Interviewer: The target is a thiamine-binding protein domain-containing protein from Sordariomycetes: MDYASIPTPASCYADFCLIPIGTNTVSVAEEIAQVQRVLKASGLKYTMHSAGTTVEGNWEEVMTVIGKAHSAVHEKGVVRVQSSMRVGSRTDKKQTAEDKVKRVEDLLGADTK

The starting binder is a nanobody, numbered sequentially along its chain: DVQLVESGGGSVQAGGSLRLSCAASGRGVIIVIMAWFRQAPGKEREFVVAIYWLLGIASYADSVKGRFTISVDNAKDTVYLQMNSLKPEDTAVYYCAALVYDEVTDKKYSYWGLGTQVTVSS

Structure prediction before any mutation:
């Protein structure tokens, strides 16, 4: 097997719960708000729920946005951040080029302009 | 308010190259997506390429894959479209579009440039 040529999954999701560790307050609302800002700025499809956040995309997109969320919380002065996550991937449903185009068009409202 | 200014359009022979630029200006906004669309006379506007700014990941229309390359200059809030191996069917007005996130309003807004003409003669 040529290990260098093994691709990452083209379709995955992560359901993650990011936990700031050792803050000097009982509330982490500001740290979690930073996670929301990263997700909003990413353009990726995500859903926040009571137990965490679900984000969808290919492997690189999903892992990159979660990593950037960690970094954004660190920039608030939090020394340690931990995420618990469940990651799924599948090969029987692919995000096609047309699906990605449609997402961009919907976000920009291009069908009306 | 955000303004998008395209440049780099013009006329070229088939097989030639052009480089389009789109500069975004505005205060207090975060670029989410920068995209190029094109519209030929008598046809609907079609997607060419988009880049997710934060992620650095691009998606291309099949008709331009391998010929067009998008790149960014984060310091200048500018996106470039290198168009190689141009064909007469690439003739169109090329529009820059941006999706931005405004942290003050907590909303996303779309902006469009006025377009730049690209003409490819056989």
């Amino acid at each position: 097997m040529d290990y260098a040529s093994i691709p990452t999954p083209a379709s995955c999701y992560a359901d993650f719960c990011l936990i700031p560790i050792g803050t000097n307050t009982v509330s982490v609302a500001e740290e979690i708000a930073q996670v929301q800002r990263v997700l909003k700025a990413s353009g990726l499809k995500y859903t926040m729920h009571s137990a965490g956040t679900t984000v969808e995309g290919n492997w690189e997109e999903v892992m990159t946005v979660i990593g950037k969320a960690h970094s954004a919380v660190h920039e608030k002065g939090v020394v340690r951040v931990q995420s618990s996550m469940r990651v799924g991937s599948r090969t029987d449903k692919k995000q096609t080029a047309e699906d990605k185009v449609k997402r961009v068009e919907d976000l920009l409202g291009a069908d009306t302009k | 308010d955000v303004q998008l200014v395209e440049s780099g359009g013009g006329s070229v022979q088939a097989g030639g190259s052009l480089r389009l630029s789109c500069a975004a200006s505005g205060r207090g906004v975060i670029i989410v997506i920068m995209a190029w669309f094109r519209q030929a006379p008598g046809k609907e506007r079609e997607f060419v390429v988009a880049i997710y700014w934060l992620l650095g990941i691009a998606s291309y229309a099949d008709s331009v894959k391998g010929r067009f390359t998008i790149s960014v200059d984060n310091a200048k809030d500018t996106v470039y479209l290198q168009m190689n191996s141009l064909k007469p069917e690439d003739t169109a007005v090329y529009y820059c579009a941006a999706l931005v996130y405004d942290e003050v309003t907590d909303k996303k807004y779309s902006y469009w440039g006025l377009g730049t003409q690209v003409t490819v003669s056989s």

Where do they meet?

Designer: On a mostly helical surface. The binder's CDR2 lies against target residues V38 to L44 and E60 to K68. CDR3 reaches target R37 and K40 and, with the framework, covers the helix around target V104 and L108. All structures and effects here are computed predictions, unconfirmed by experiment.

Interviewer: What does L55I do?

Designer: Binder L55, in CDR2, rests against target L44, E61, T64 and V65. The modelled interaction is about unchanged, so the starting design remains the current lead. Isoleucine loses V65 but keeps the others, suggesting that a similarly sized aliphatic group is enough.

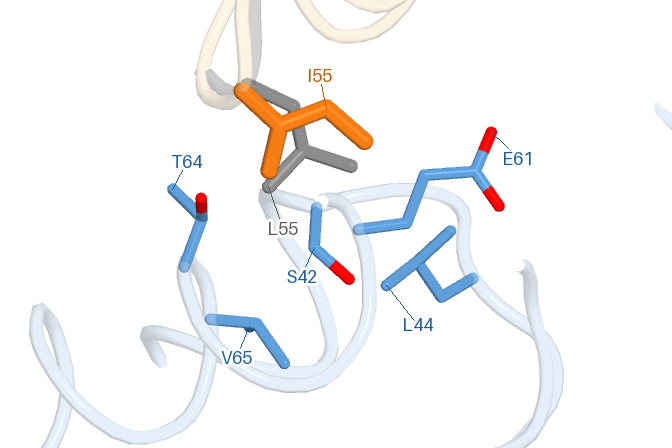
L55I near target L44, E61, T64 and V65, with the old side chain gray, the new one orange and target residues blue. Each close-up shows one of several predicted models, with close polar atoms joined by dashes; the text counts only contacts that most of the models share.

Interviewer: And Y52R+L54I+K108Y?

Designer: In CDR2, Y52 touches target G43, while L54 contacts target V38, A41, S42 and K68. In CDR3, K108 hydrogen-bonds to the backbone of target K40. The modelled interaction gets stronger, making this candidate the current lead. R52 forms a salt bridge with target E61 and hydrogen-bonds to the S42 and G43 backbone. I54 loses V38, Y108 keeps the K40 bond, and binder L55 gains target S42 and K68. The new charge pair plausibly helps, but no edit can take sole credit.

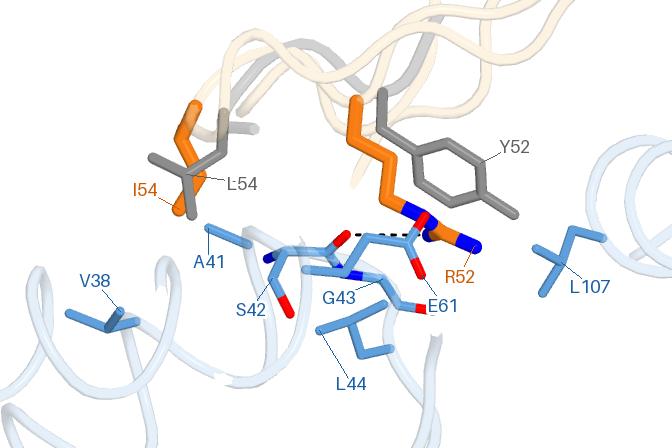
Y52R and L54I near target A41, S42, G43, L44 and E61.

Interviewer: What about D102P?

Designer: Binder D102, in CDR3, has no lasting target contact. The modelled interaction becomes much weaker, with no reliable placement of the binder. Contacts don't explain this; proline may restrict the loop to an unsuitable shape.

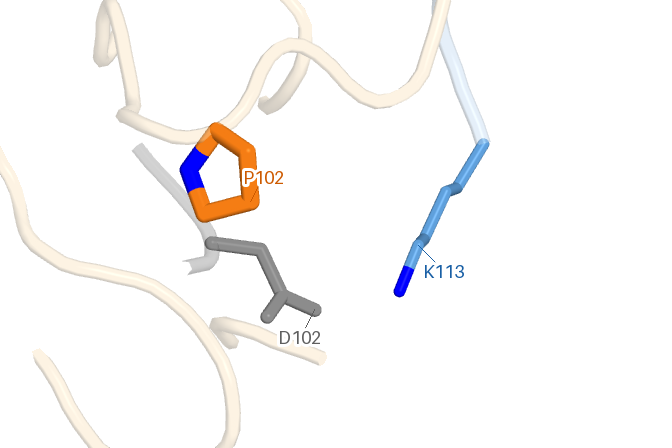
D102P, overlaid on the earlier design's pose, with target K113.

Interviewer: How does I54L+Y108K+S110N fare?

Designer: I54 touches target A41 and S42 and hydrogen-bonds to K68 through backbone. Y108 bonds to target K40, and S110, in CDR3, bonds to the backbone of target L108. This candidate weakens the modelled interaction. L54 regains V38 and N110 keeps its bond, but K108 only grazes K40, and binder V32, L55 and A97 each lose a contact. Looser seating may be responsible, though the edits aren't separated.

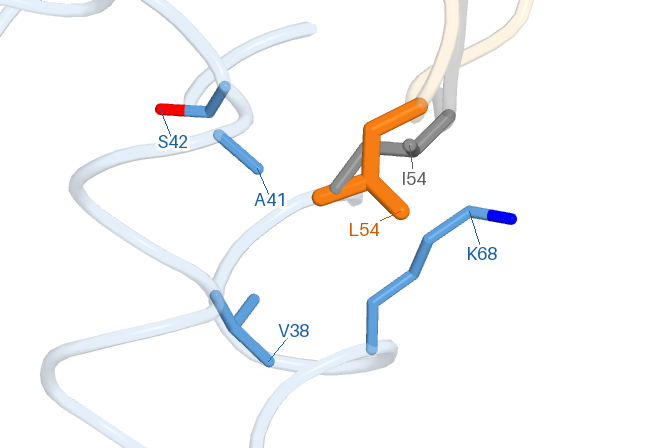
I54L with target V38, A41, S42 and K68.

Interviewer: Take I57L+L99I+Y109R.

Designer: I57, in CDR2, lies against target E60, E61 and T64. In CDR3, L99 meets target L107 and Y109 meets target D111. The modelled interaction holds roughly steady, and the current lead stays. L57 loses T64, I99 adds target L108, and R109 finds no stable partner. Small gains and losses may cancel.

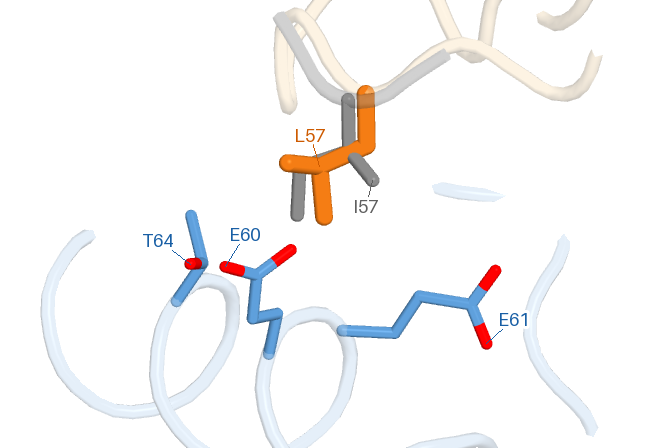
I57L with target E60, E61 and T64.

Interviewer: What happens with S110R?

Designer: The serine touches target L108 and bonds to its backbone. There is little change in the modelled interaction. Arginine bonds to the backbone of target L107 instead and touches both leucines, while binder L99 loses L107. It looks like an even trade.

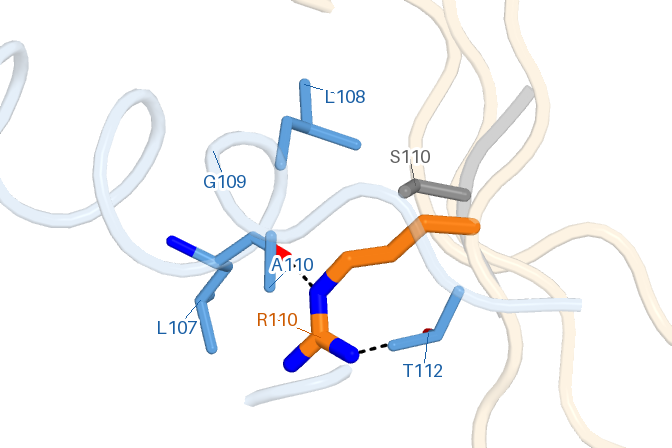
S110R with target L107, L108, G109, A110 and T112.

Interviewer: And L55S?

Designer: In the current lead, L55 sits among target S42, L44, E61, T64, V65 and K68. Serine makes the modelled interaction much weaker, and the binder's position becomes uncertain. A small polar group probably leaves this partly hydrophobic hollow unfilled.

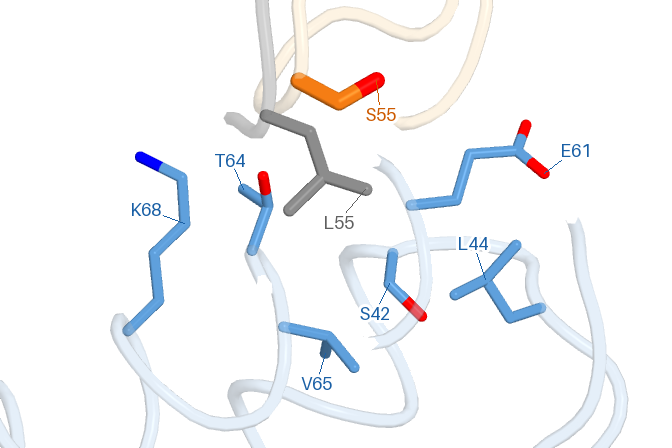
L55S with target S42, L44, E61, T64, V65 and K68.

Interviewer: What does Y101R do?

Designer: Binder Y101, in CDR3, leans on target K40 and hydrogen-bonds to it. The modelled interaction weakens sharply. Arginine still touches K40 but brings two positive charges together, a likely source of repulsion. Binder V32 and A97 also lose contacts.

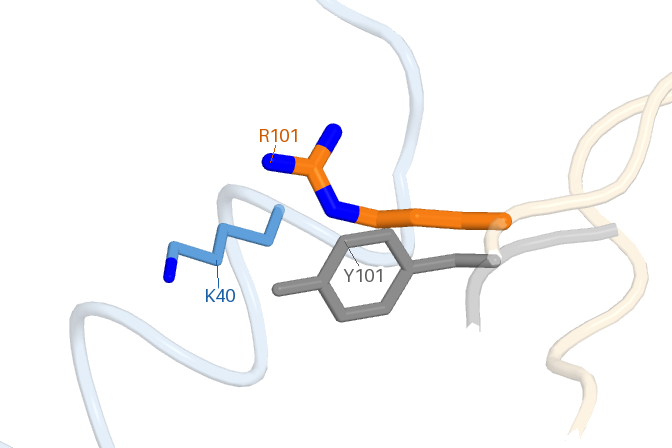
Y101R with target K40.

Interviewer: And Y108R?

Designer: That tyrosine bonds to the backbone of target K40. With arginine, the modelled interaction is weaker. The bond survives, but the new charge sits near target R103. Despite some added contacts nearby, binder R52 loses its bond to target S42, and binder Y101 its bond to K40. Repulsion may be shifting the fit.

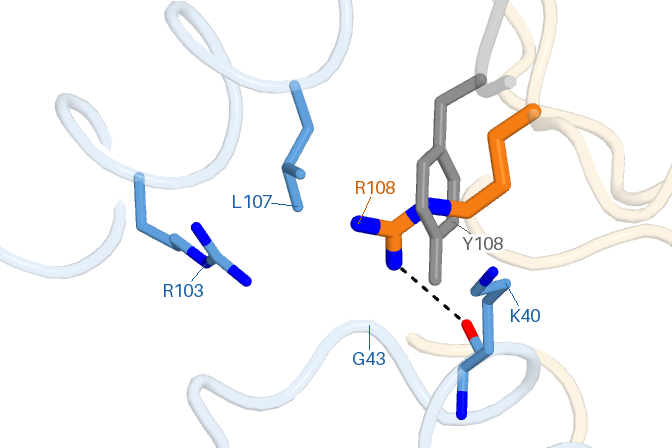
Y108R with target K40, G43, R103 and L107.

Interviewer: What about K107N?

Designer: Binder K107, in CDR3, has no regular partner on the target. The modelled interaction stays about level. Asparagine finds none either, so this side chain probably contributes little.

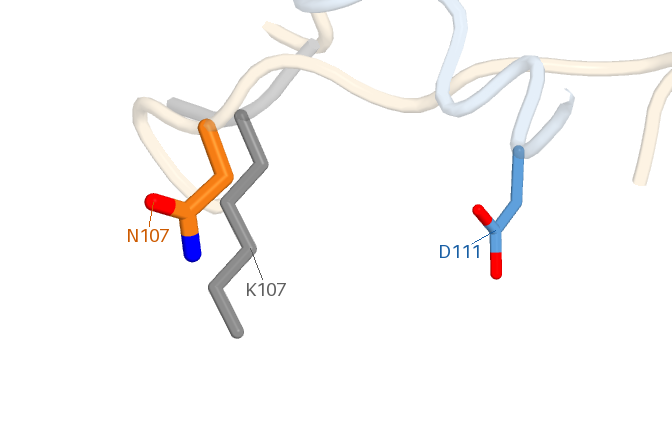
K107N with target D111.

Interviewer: How about R52K+I54F+I57T?

Designer: R52 bonds to target S42, G43 and E61; I54 touches target A41 and S42; I57 covers target E60, E61 and T64. The modelled interaction comes out similar, leaving the current lead in place. K52 loses the backbone bonds but keeps the E61 salt bridge, F54 touches only A41, and T57 hydrogen-bonds to E61. Keeping E61 engaged may offset the losses.

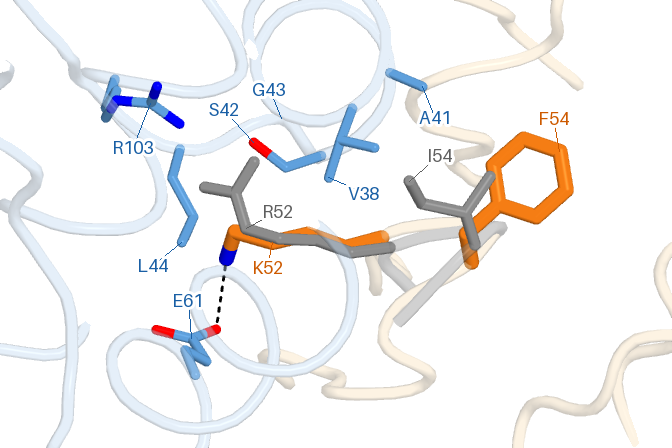
R52K and I54F near target A41, S42, G43, L44 and E61.

Interviewer: What comes of V32L+I57E+Y108I?

Designer: V32, in CDR1, touches target A41, I57 lies on target E60, E61 and T64, and Y108 bonds to target K40. A much weaker modelled interaction results, with no dependable pose. Glutamate beside two target glutamates is a plausible cause, but the other edits could contribute.

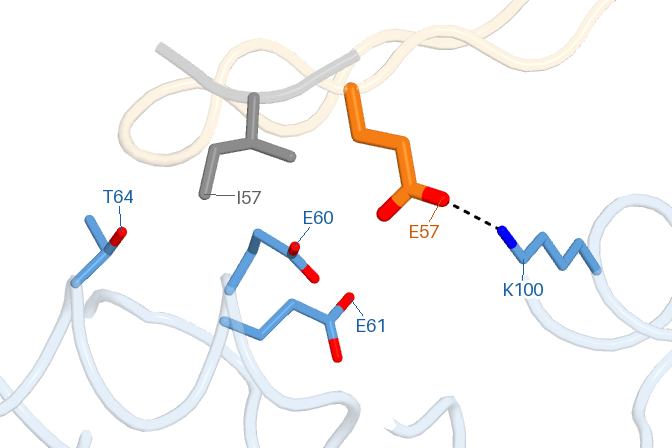
I57E with target E60, E61, T64 and K100.

Interviewer: And Y101W?

Designer: The tyrosine's partner is target K40, through both packing and a hydrogen bond. The modelled interaction strengthens, and this candidate becomes the current lead. Tryptophan gives up the bond but spreads across target R37, K40 and A41. Its broad, uncharged ring likely suits the alanine and the long hydrocarbon stems of those basic residues.

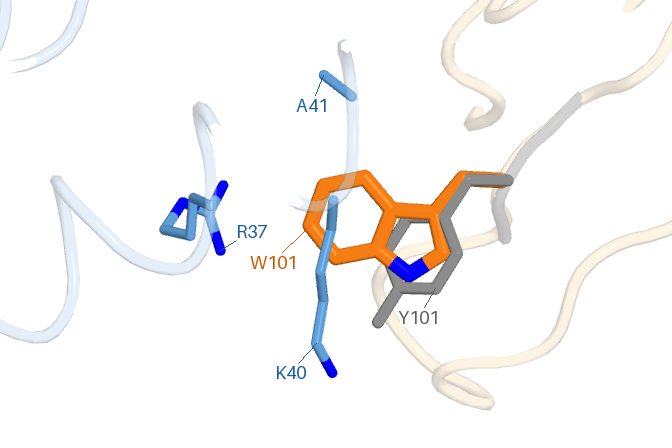
Y101W with target R37, K40 and A41.

Interviewer: What about A50M+I54K+Y109R?

Designer: A50, in CDR2, just brushes target V104, as Y109 does target D111. I54 touches target A41 and S42 and bonds to K68. Together the edits leave the modelled interaction far weaker. M50 gains nothing, R109 has no stable contact, and K54 keeps only A41. F54 loses the same contacts in a candidate that holds steady, so lysine's charge near target K68 is a suspect, though unproven.

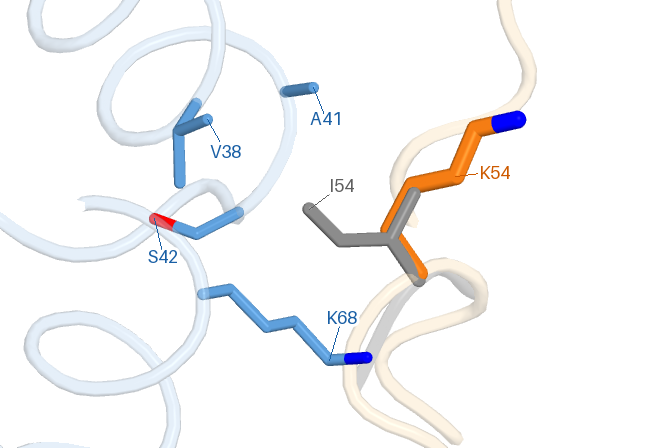
I54K with target V38, A41, S42 and K68.

Interviewer: How does L55K+S59R+S110H do?

Designer: L55 fills the hollow by target L44 and V65, S59 in CDR2 has no persistent contact, and S110 bonds to target L108. The modelled interaction gets much weaker, and no trustworthy arrangement emerges. Burying lysine near target K68 could be costly, although nothing isolates that edit.

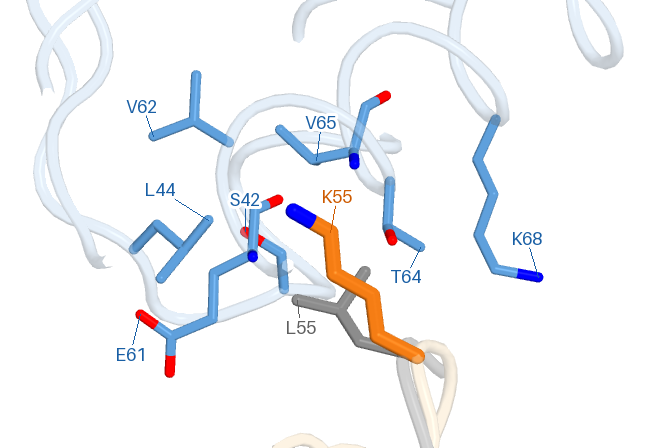
L55K, overlaid on the earlier design's pose, with target L44, E61, T64, V65 and K68.

Interviewer: And V32L+I33L+L55F?

Designer: V32 touches target A41, its CDR1 neighbour I33 has no consistent contact, and L55 occupies its hollow. Here the modelled interaction is far weaker, without a well-defined pose. Extra bulk at 32 or 55 might prevent close seating.

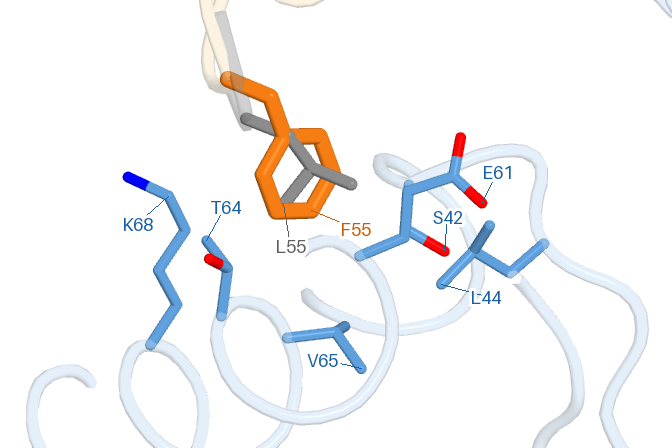
L55F with target S42, L44, E61, T64, V65 and K68.

Interviewer: What does S110N do alone?

Designer: S110 still touches target L108 and bonds to its backbone. The modelled interaction hardly moves. Asparagine keeps the contact without the bond, so that bond seems dispensable. This also hints that the reversions at 54 and 108 account for the loss with I54L+Y108K+S110N.

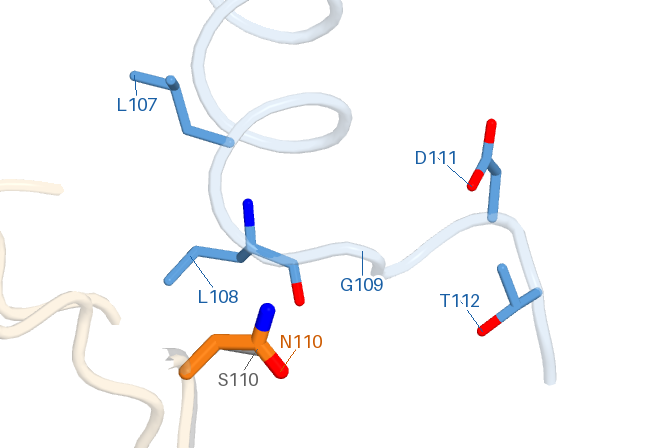
S110N with target L107, L108, G109, D111 and T112.

Interviewer: And L55F alone?

Designer: The leucine contacts target S42, L44, E61, T64, V65 and K68. Phenylalanine greatly weakens the modelled interaction. It keeps all those partners except K68, but binder R52 loses its S42 bond, I57 loses E61, and W101 loses A41. The ring probably pries its neighbours away from the target.

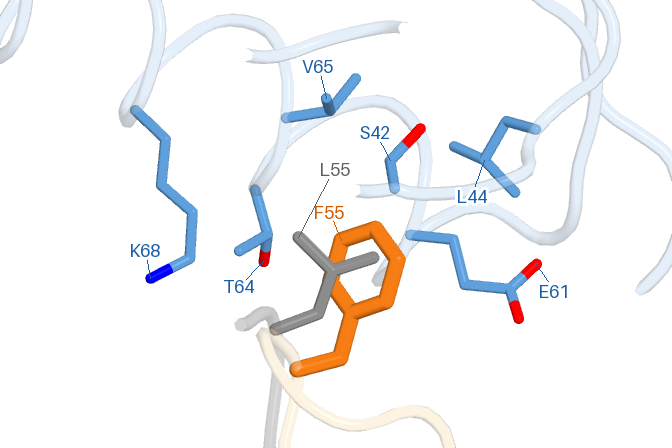
L55F among target S42, L44, E61, T64, V65 and K68.

Interviewer: Which design is best overall?

Designer: The one carrying Y52R+L54I+K108Y+Y101W, whose modelled interaction is much stronger than the start's, with a confidently predicted interface: DVQLVESGGGSVQAGGSLRLSCAASGRGVIIVIMAWFRQAPGKEREFVVAIRWILGIASYADSVKGRFTISVDNAKDTVYLQMNSLKPEDTAVYYCAALVWDEVTDKYYSYWGLGTQVTVSS

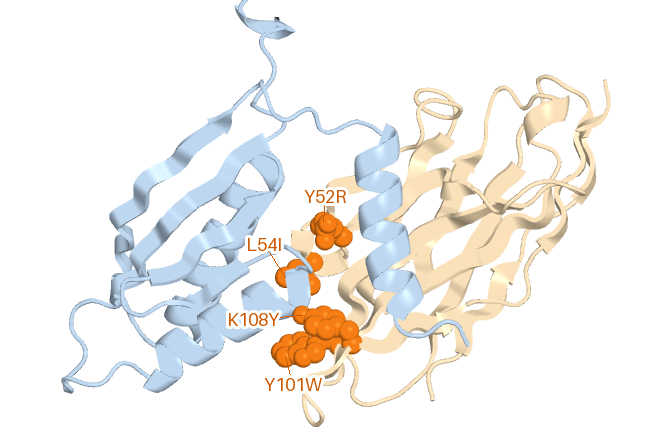
The final complex, with the target pale blue, the binder pale orange and side chains that differ from the start as orange spheres.

Interviewer: So what does this target want?

Designer: The predictions favor a medium aliphatic side chain, leucine or isoleucine, at binder 55, in the hollow by target L44 and V65. They favor a large aromatic at 101, ideally tryptophan, across target R37, K40 and A41. A positive residue at 52, paired with target E61, a hydrophobic one at 54 and tyrosine at 108 also fit, though their benefit appears only as a group. Binder D106 pairs with target K40, while binder F37, F47, A97, L99 and W112 cover the helix ending at target L108; most of these go untested. Binder positions 107 and 110 look tolerant.

The predictions disfavor serine or phenylalanine at 55, proline at 102, and arginine at 101 or 108, near the target's own positive charges. Combined edits also cast doubt on lysine at 54 or 55, glutamate at 57 and leucine at 32.